The target is a putative DNA binding domain of an excisionase family protein from Micrococcaceae: MDGSKAIDPKEAETVDNYTKPQQRWQNEAMPRFLTLADVAEQLQINSPQAYALVRSGELKAIQVGGRGQWRIEEKMLEQYIEDRYAEASRMIQEAKSKTSQP

The starting design is a 93-residue minibinder: NLLRKLLRKLLIKKTKEFMKNNPGFPEWLRKLFDEYFEEKENADEGEVKKVNKKYQKKFEDKDEDEMDRWMDKFDKNQDKKLDEFEKKLKKAQ

This is the structural model for those sequences.
Amino acid sequence: MDGSKAIDPKEAETVDNYTKPQQRWQNEAMPRFLTLADVAEQLQINSPQAYALVRSGELKAIQVGGRGQWRIEEKMLEQYIEDRYAEASRMIQEAKSKTSQP
Amino acid sequence: NLLRKLLRKLLIKKTKEFMKNNPGFPEWLRKLFDEYFEEKENADEGEVKKVNKKYQKKFEDKDEDEMDRWMDKFDKNQDKKLDEFEKKLKKAQ
Repeated sequence: MDGSKAIDPKEAETVDNYTKPQQRWQNEAMPRFLTLADVAEQLQINSPQAYALVRSGELKAIQVGGRGQWRIEEKMLEQYIEDRYAEASRMIQEAKSKTSQP
Repeated sequence: NLLRKLLRKLLIKKTKEFMKNNPGFPEWLRKLFDEYFEEKENADEGEVKKVNKKYQKKFEDKDEDEMDRWMDKFDKNQDKKLDEFEKKLKKAQ
């Protein structure tokens, strides 16, 4: 009936007892670069749209190799996303202000 | 959520502006983007990935190199405009 194998012994006691050492400095020492496909997944667009954003200069990227092998630094994508969310939030607040009535 | 939906609308708007402002943008590609954007805006949050995959395959069935060549031509034209501006600055000295 109960196929449990020592589920009760104290695994909960180690849940928050350690912190991963210096995971943050590892990320800073090695910048993470994303492909256009990775960017497309995070923005929930397809790769051709991600390409258009990069080529237009809307999303900052570097080109590796000779033919549109683009890499986007993860921090630049994070900043782009934050900027776009701020823009969207401002548009929502402006719309609320214009529709306010007594 | 609402902000994610608005983010997608902003990205669609920016892409449409890019297509409109760039002469020589292929008509077949514009039409394909228009179909993709319409279906994406009507999709529920959980279905957006399916729409992205569907149209990713449709774009791959077309000539992706044609899009790259068009984008490269646009890039070179911007570089030429920057070079001409720099020449004007030198003459003003």

The site on the target has two main parts. One is a helical face running from Tyr80 to Ile92, which, together with Leu43, meets a row of leucines on the binder's first helix. The other is a more polar stretch from Gln44 to Glu58. There, binder Thr15 and Lys40 hydrogen-bond to target Gln49, the second and third helices reach the target's backbone, and the fourth lies against target Tyr51 and Arg55. All structures and binding effects described here, however plausible, are computed rather than measured.

Each round mutates the current lead, initially the starting design. Round 1 tries Arg4Asn, and the predicted takeaway is that binding holds steady. In the first helix, Arg4 only grazes target Gln44 and Tyr85, whereas asparagine hydrogen-bonds to Tyr85. A bond at the rim of an interface may gain little because it replaces bonds to water. The mutation is not kept.

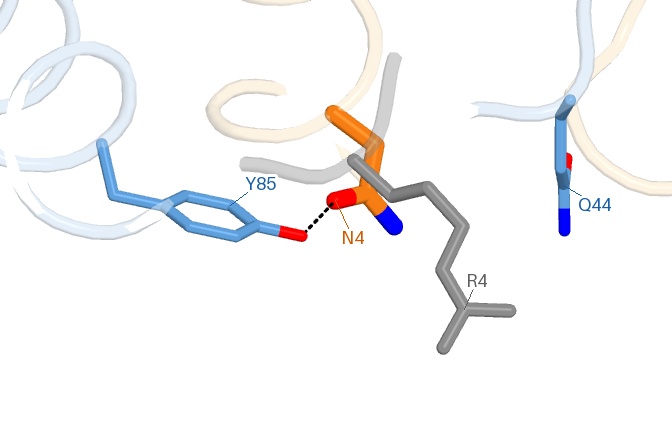
Arg4Asn beside target Gln44 and Tyr85, with the old side chain gray, the new one orange and target residues blue. In every panel, a dashed line is a polar contact in that particular model; the text goes by what most predictions agree on, which may be fewer bonds.

Round 2 pairs Thr15Ile with Asp65Leu, and the computed effect is to reduce binding sharply. Binder Thr15 rests against target Gln49 and hydrogen-bonds to it, while Asp65, in the fourth helix, has no lasting contact. The variant cannot be placed reliably on the target, so its contacts are unknown, though losing the threonine hydroxyl is a reasonable suspect. Both mutations are dropped.

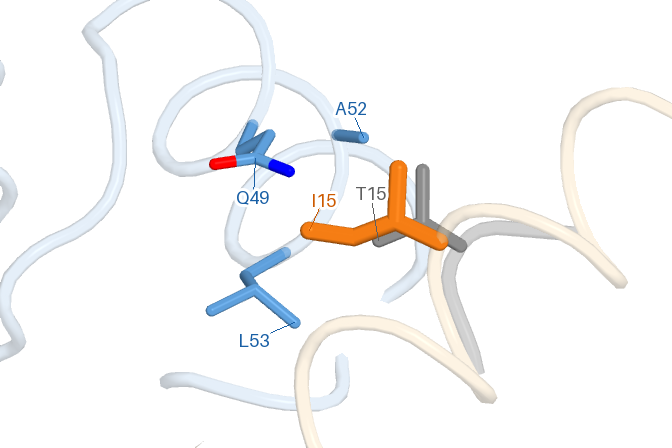
Thr15Ile with target Gln49, Ala52 and Leu53.

In round 3, the variant carrying Leu11Trp and Phe74Tyr should bind far less tightly than the current lead. Binder Leu11 nestles against target Leu43 and Tyr80, and its backbone hydrogen-bonds to target Gln49; binder Phe74 merely brushes target Arg55. No dependable complex emerges, perhaps because tryptophan is too bulky for the leucine's space. The lead stands.

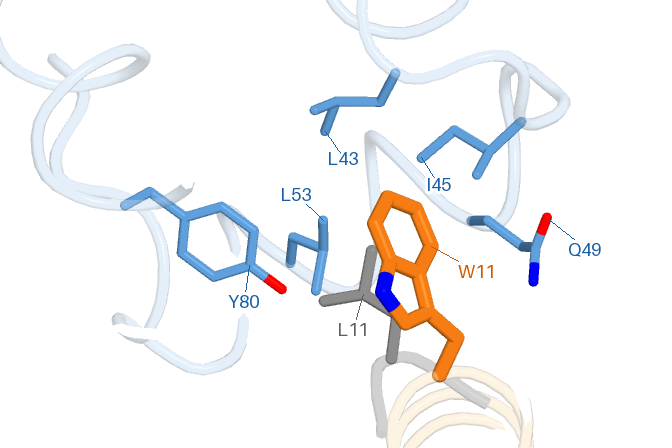
Leu11Trp among target Leu43, Ile45, Gln49, Leu53 and Tyr80.

Round 4 brings Leu10Val and Met71Tyr, which are predicted to make binding much stronger. In the first helix, Leu10 touches target Glu87, while the shorter valine also meets Arg84 and Ala88. In the fourth helix, tyrosine keeps methionine's contact with target Tyr51 and adds target Arg55, through both packing and a hydrogen bond from its own backbone. A flat ring is a natural partner for tyrosine and arginine, although this round cannot divide the credit. Binder Thr15 and Phe18 lose some packing, but both mutations enter the lead.

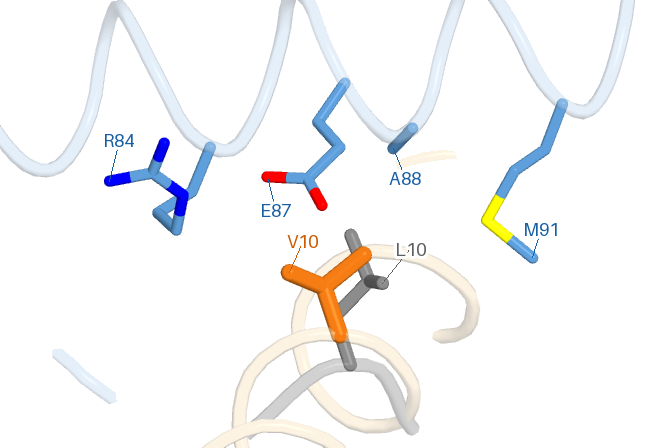
Leu10Val with target Arg84, Glu87, Ala88 and Met91.

As for Leu7Phe and Ala92Asn in round 5, the binder ends up with better predicted binding. Binder Leu7 lies against target Arg84 and Tyr85; phenylalanine keeps those neighbours and reaches Leu43 and Ile81 too, apparently filling a hydrophobic hollow more completely. Binder Leu3 also picks up target Ala88. Binder position 92 makes no persistent contact in either form, so the ring is the likelier contributor, though it is not tested alone. Both mutations are carried forward.

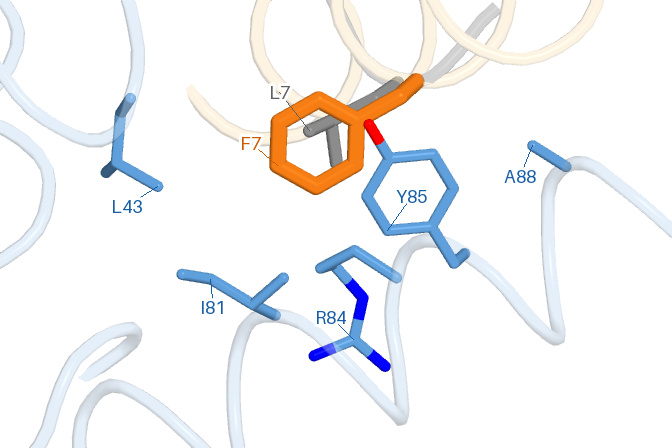
Leu7Phe with target Leu43, Ile81, Arg84 and Tyr85.

For Arg8Ser with Phe18Met in round 6, the prediction is that binding deteriorates badly. In the first helix, serine gives up Arg8's hydrogen bond to target Gln44, while methionine keeps Phe18's contact with target Ser56 and adds Ala52. Farther away, binder Lys40 loses its bond to target Gln49, and binder Met67 and Asp68 let go of target Tyr51, suggesting a wider disturbance. Neither mutation stays.

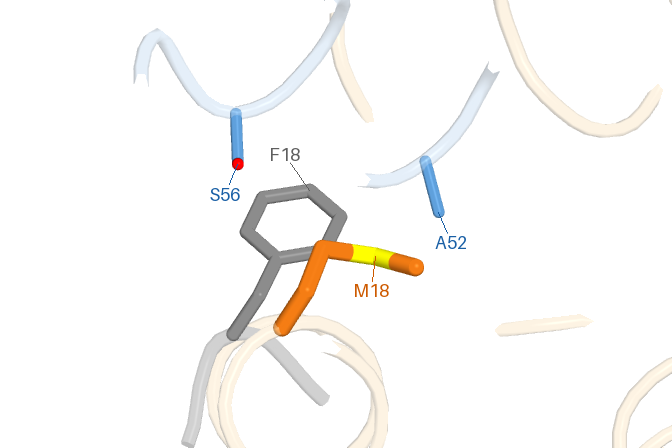
Phe18Met beside target Ala52 and Ser56.

Round 7 combines Leu11Trp with Tyr71Asn, and the modelled effect is a large reduction in binding. In the lead, Leu11 sits against target Leu43, Tyr80 and Arg84, and Tyr71 against target Tyr51 and Arg55. The variant has no trustworthy bound arrangement. Crowding at one position and loss of a ring at the other could both matter, and the pair is discarded.

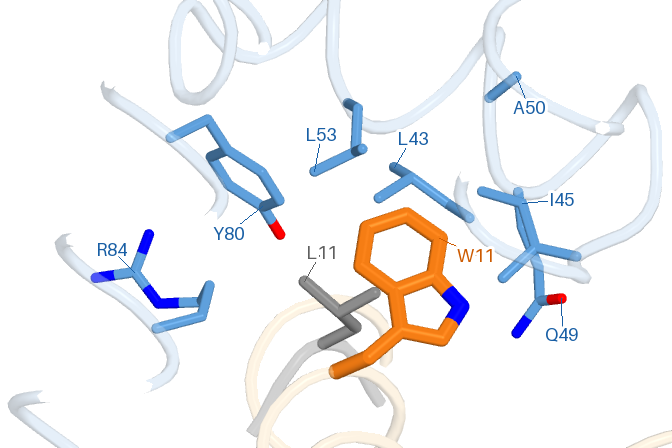
Leu11Trp with target Leu43, Gln49, Tyr80 and Arg84.

The round 8 variant, Phe7Leu with Asn52Tyr, should bind much less tightly than the current lead. It removes the ring that reaches target Leu43 and Ile81. It also enlarges Asn52 in the third helix, which touches target Ile45 and hydrogen-bonds to the backbone of target Gln44. The new placement is too uncertain to read, but tyrosine would probably struggle to reproduce that close polar contact. The lead is unchanged.

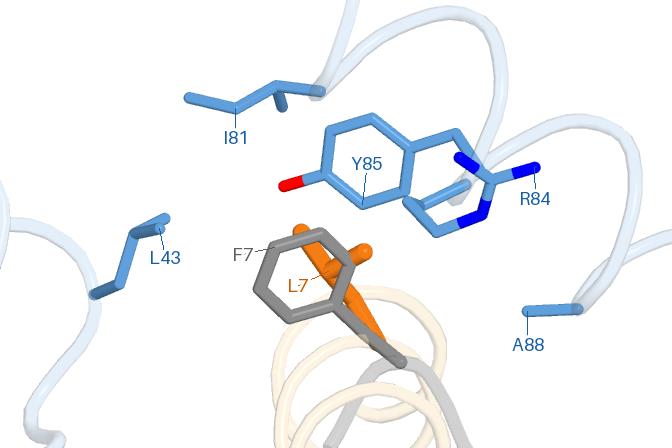
Phe7Leu with target Leu43, Ile81, Arg84 and Tyr85.

In round 9, Leu2Ile and Leu3Phe make predicted binding weaker. At the start of the first helix, isoleucine loses Leu2's contact with target Ile92. Binder Leu3 spans target Tyr85, Ala88 and Ile92, whereas phenylalanine retains only Tyr85. All these side chains are hydrophobic, so shape seems to be what counts. Both leucines remain.

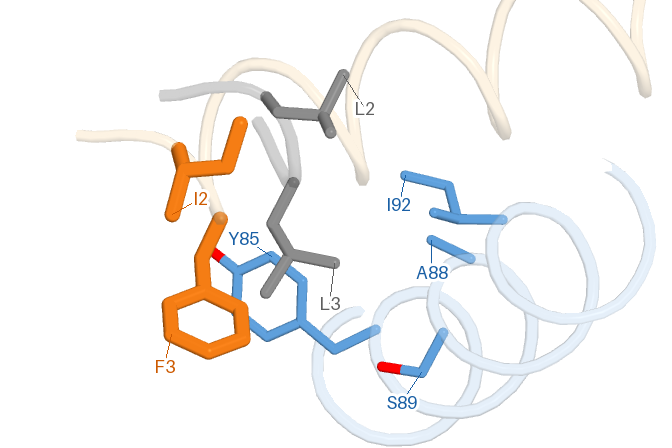
Leu2Ile and Leu3Phe near target Tyr85, Ala88, Ser89 and Ile92.

With Gln56Tyr alone in round 10, the design is expected to end up binding far worse. From the third helix, Gln56 hydrogen-bonds to the backbone of target Ser47, a residue the tyrosine hardly touches. Binder Tyr36 also stops packing against target Gln49, and new contacts from binder Thr15, Phe18 and Lys40 do not compensate. A rigid ring probably cannot aim its polar group as glutamine does, and Gln56 stays.

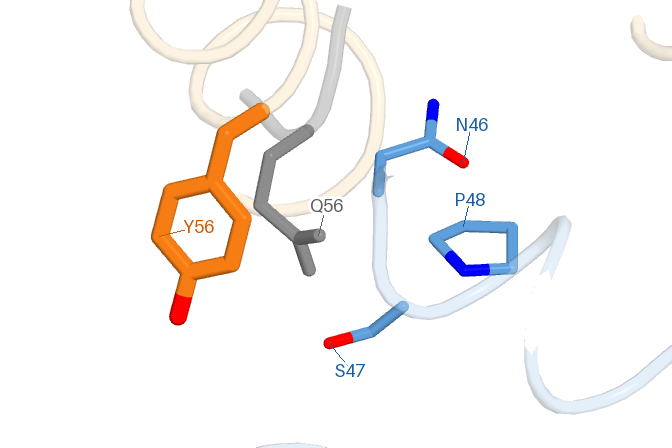
Gln56Tyr beside target Asn46, Ser47 and Pro48.

Round 11 tries Leu6Met with Asp68Ala, and the computed takeaway is that binding deteriorates. In the first helix, methionine covers target Ala88, Met91 and Ile92 just as leucine does. In the fourth, alanine cannot make Asp68's hydrogen bond to target Tyr51. That loss is the more visible explanation, despite added packing by binder Thr15 and Phe18. The pair is set aside.

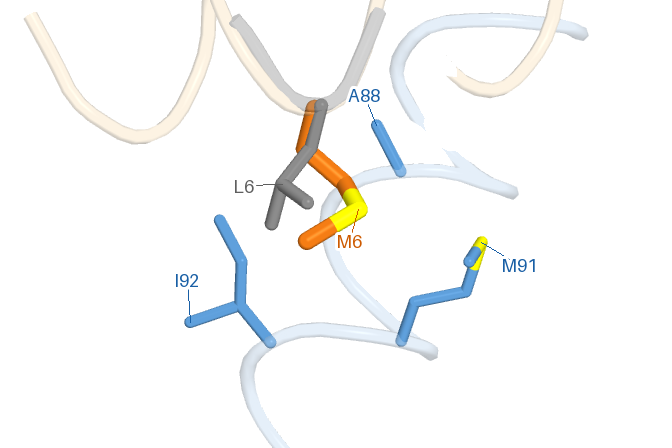
Leu6Met with target Ala88, Met91 and Ile92.

What Tyr71Met and Asp75Ile do in round 12 is reduce predicted binding steeply. Methionine still touches target Tyr51 but loses the packing and backbone hydrogen bond that Tyr71 makes with target Arg55. Isoleucine touches that arginine but cannot replace Asp75's salt bridge to it. Both mutations appear to loosen the hold on the same residue, and neither is kept.

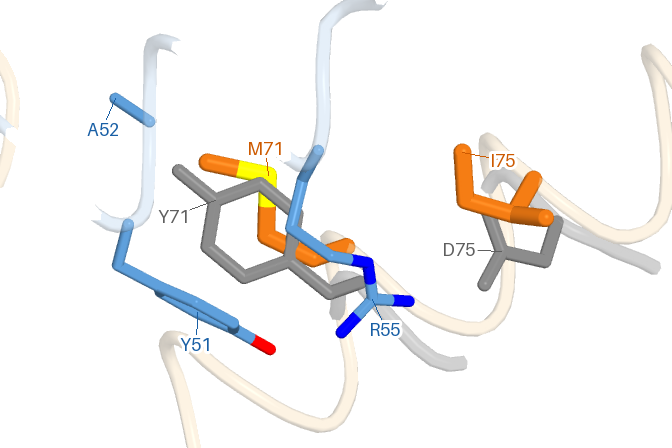
Tyr71Met and Asp75Ile with target Tyr51, Ala52 and Arg55.

The Tyr71Phe variant of round 13 should bind more tightly than the current lead. Phenylalanine preserves the contacts with target Tyr51 and Arg55 and adds Ala52. The hydrogen bond to Arg55 survives because it comes from the binder's backbone. This single mutation shows that the hydroxyl is dispensable in the model, and a less polar ring may settle more easily beside the alanine. Phe71 joins the lead.

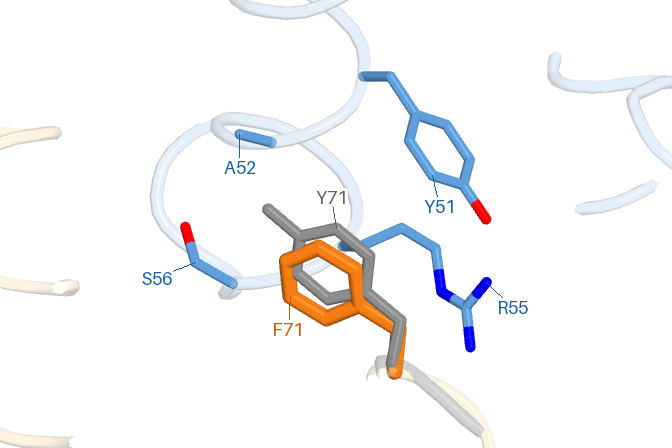
Tyr71Phe, with the old binder laid onto the new pose, near target Tyr51, Ala52, Arg55 and Ser56.

In round 14, Phe18Tyr and Gln56Asp are predicted to make binding weaker. Tyrosine keeps Phe18's contact with target Ser56 and adds Ala52. Aspartate, like glutamine, bonds to the backbone of target Ser47, and it also touches Asn46. These contacts do not explain the decline, and the lead stays as it is.

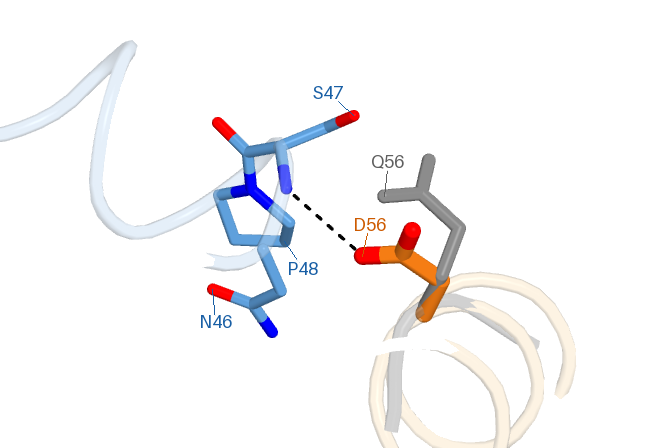
Gln56Asp beside target Asn46, Ser47 and Pro48.

As for Phe18Tyr with Asp72Glu in round 15, modelled binding ends up much worse. Tyrosine again adds target Ala52. In the fourth helix, Asp72 forms a salt bridge with target Arg55, whereas glutamate scarcely meets it, and binder Met67 slips off target Tyr51. The same charge on a longer side chain may be poorly positioned, though the tyrosine could share the blame. Both are dropped.

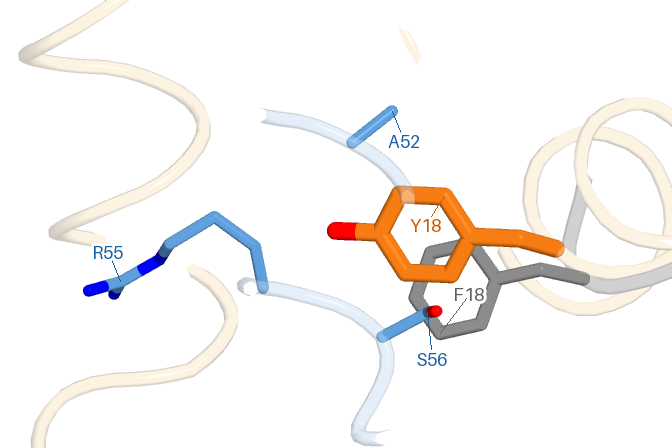
Phe18Tyr with target Ala52, Arg55 and Ser56.

Round 16 pairs Arg4Lys with Phe18Tyr, and the prediction is that binding deteriorates greatly. Lysine, like arginine, only skims target Tyr85. Tyrosine once more touches target Ala52 as well as Ser56, while binder Asp72 loses its salt bridge to target Arg55. Since position 4 tolerates asparagine and every Phe18Tyr variant falls behind, suspicion rests on the added hydroxyl, although it is never tested alone. Neither mutation is adopted.

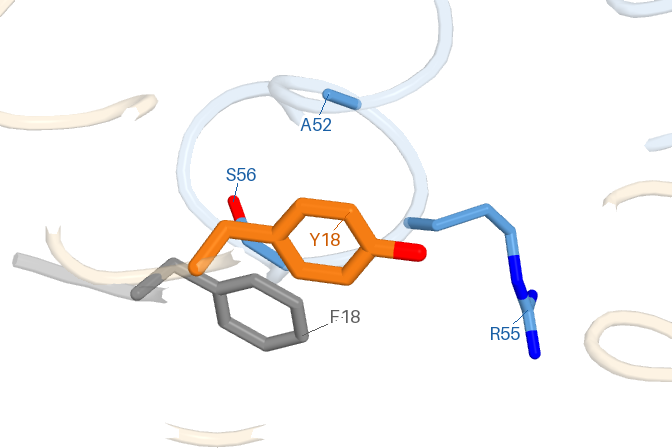
Phe18Tyr near target Ala52, Arg55 and Ser56.

The best design overall is the lead from round 13, predicted to bind far better than the start. It carries Leu7Phe, Leu10Val, Met71Phe and Ala92Asn: NLLRKLFRKVLIKKTKEFMKNNPGFPEWLRKLFDEYFEEKENADEGEVKKVNKKYQKKFEDKDEDEMDRWFDKFDKNQDKKLDEFEKKLKKNQ

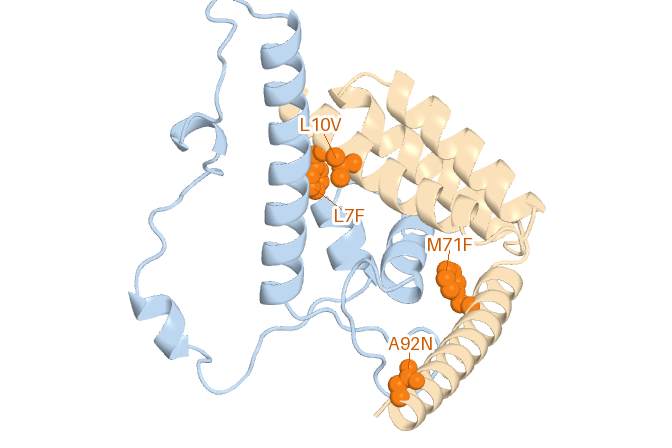
The whole final complex, with the target pale blue, the binder pale orange and side chains that differ from the start as orange spheres.

Against this target, the predictions favor a closely fitted hydrophobic face on the binder's first helix: leucines at 2, 3, 6 and 11, valine at 10, and phenylalanine at 7 reaching target Leu43 and Ile81. On the fourth helix they favor an aromatic ring at 71, phenylalanine over tyrosine, against target Tyr51, Ala52 and Arg55, with aspartates at 68, 72 and 75 pairing with that arginine. Between these patches, the preferred design keeps polar partners: binder Thr15 and Lys40 for target Gln49, and binder Tyr36, Asn52 and Gln56 for the target's backbone.

The predictions argue most directly against tyrosine at binder position 56. On the less certain evidence of paired mutations, they also discourage bulky rings at 3, 11 and 52, replacing Phe18 with tyrosine or methionine, and giving up Thr15's hydroxyl or the aspartates around target Arg55. Overall, they favor extra packing where it leaves the surrounding hydrogen bonds and salt bridges intact.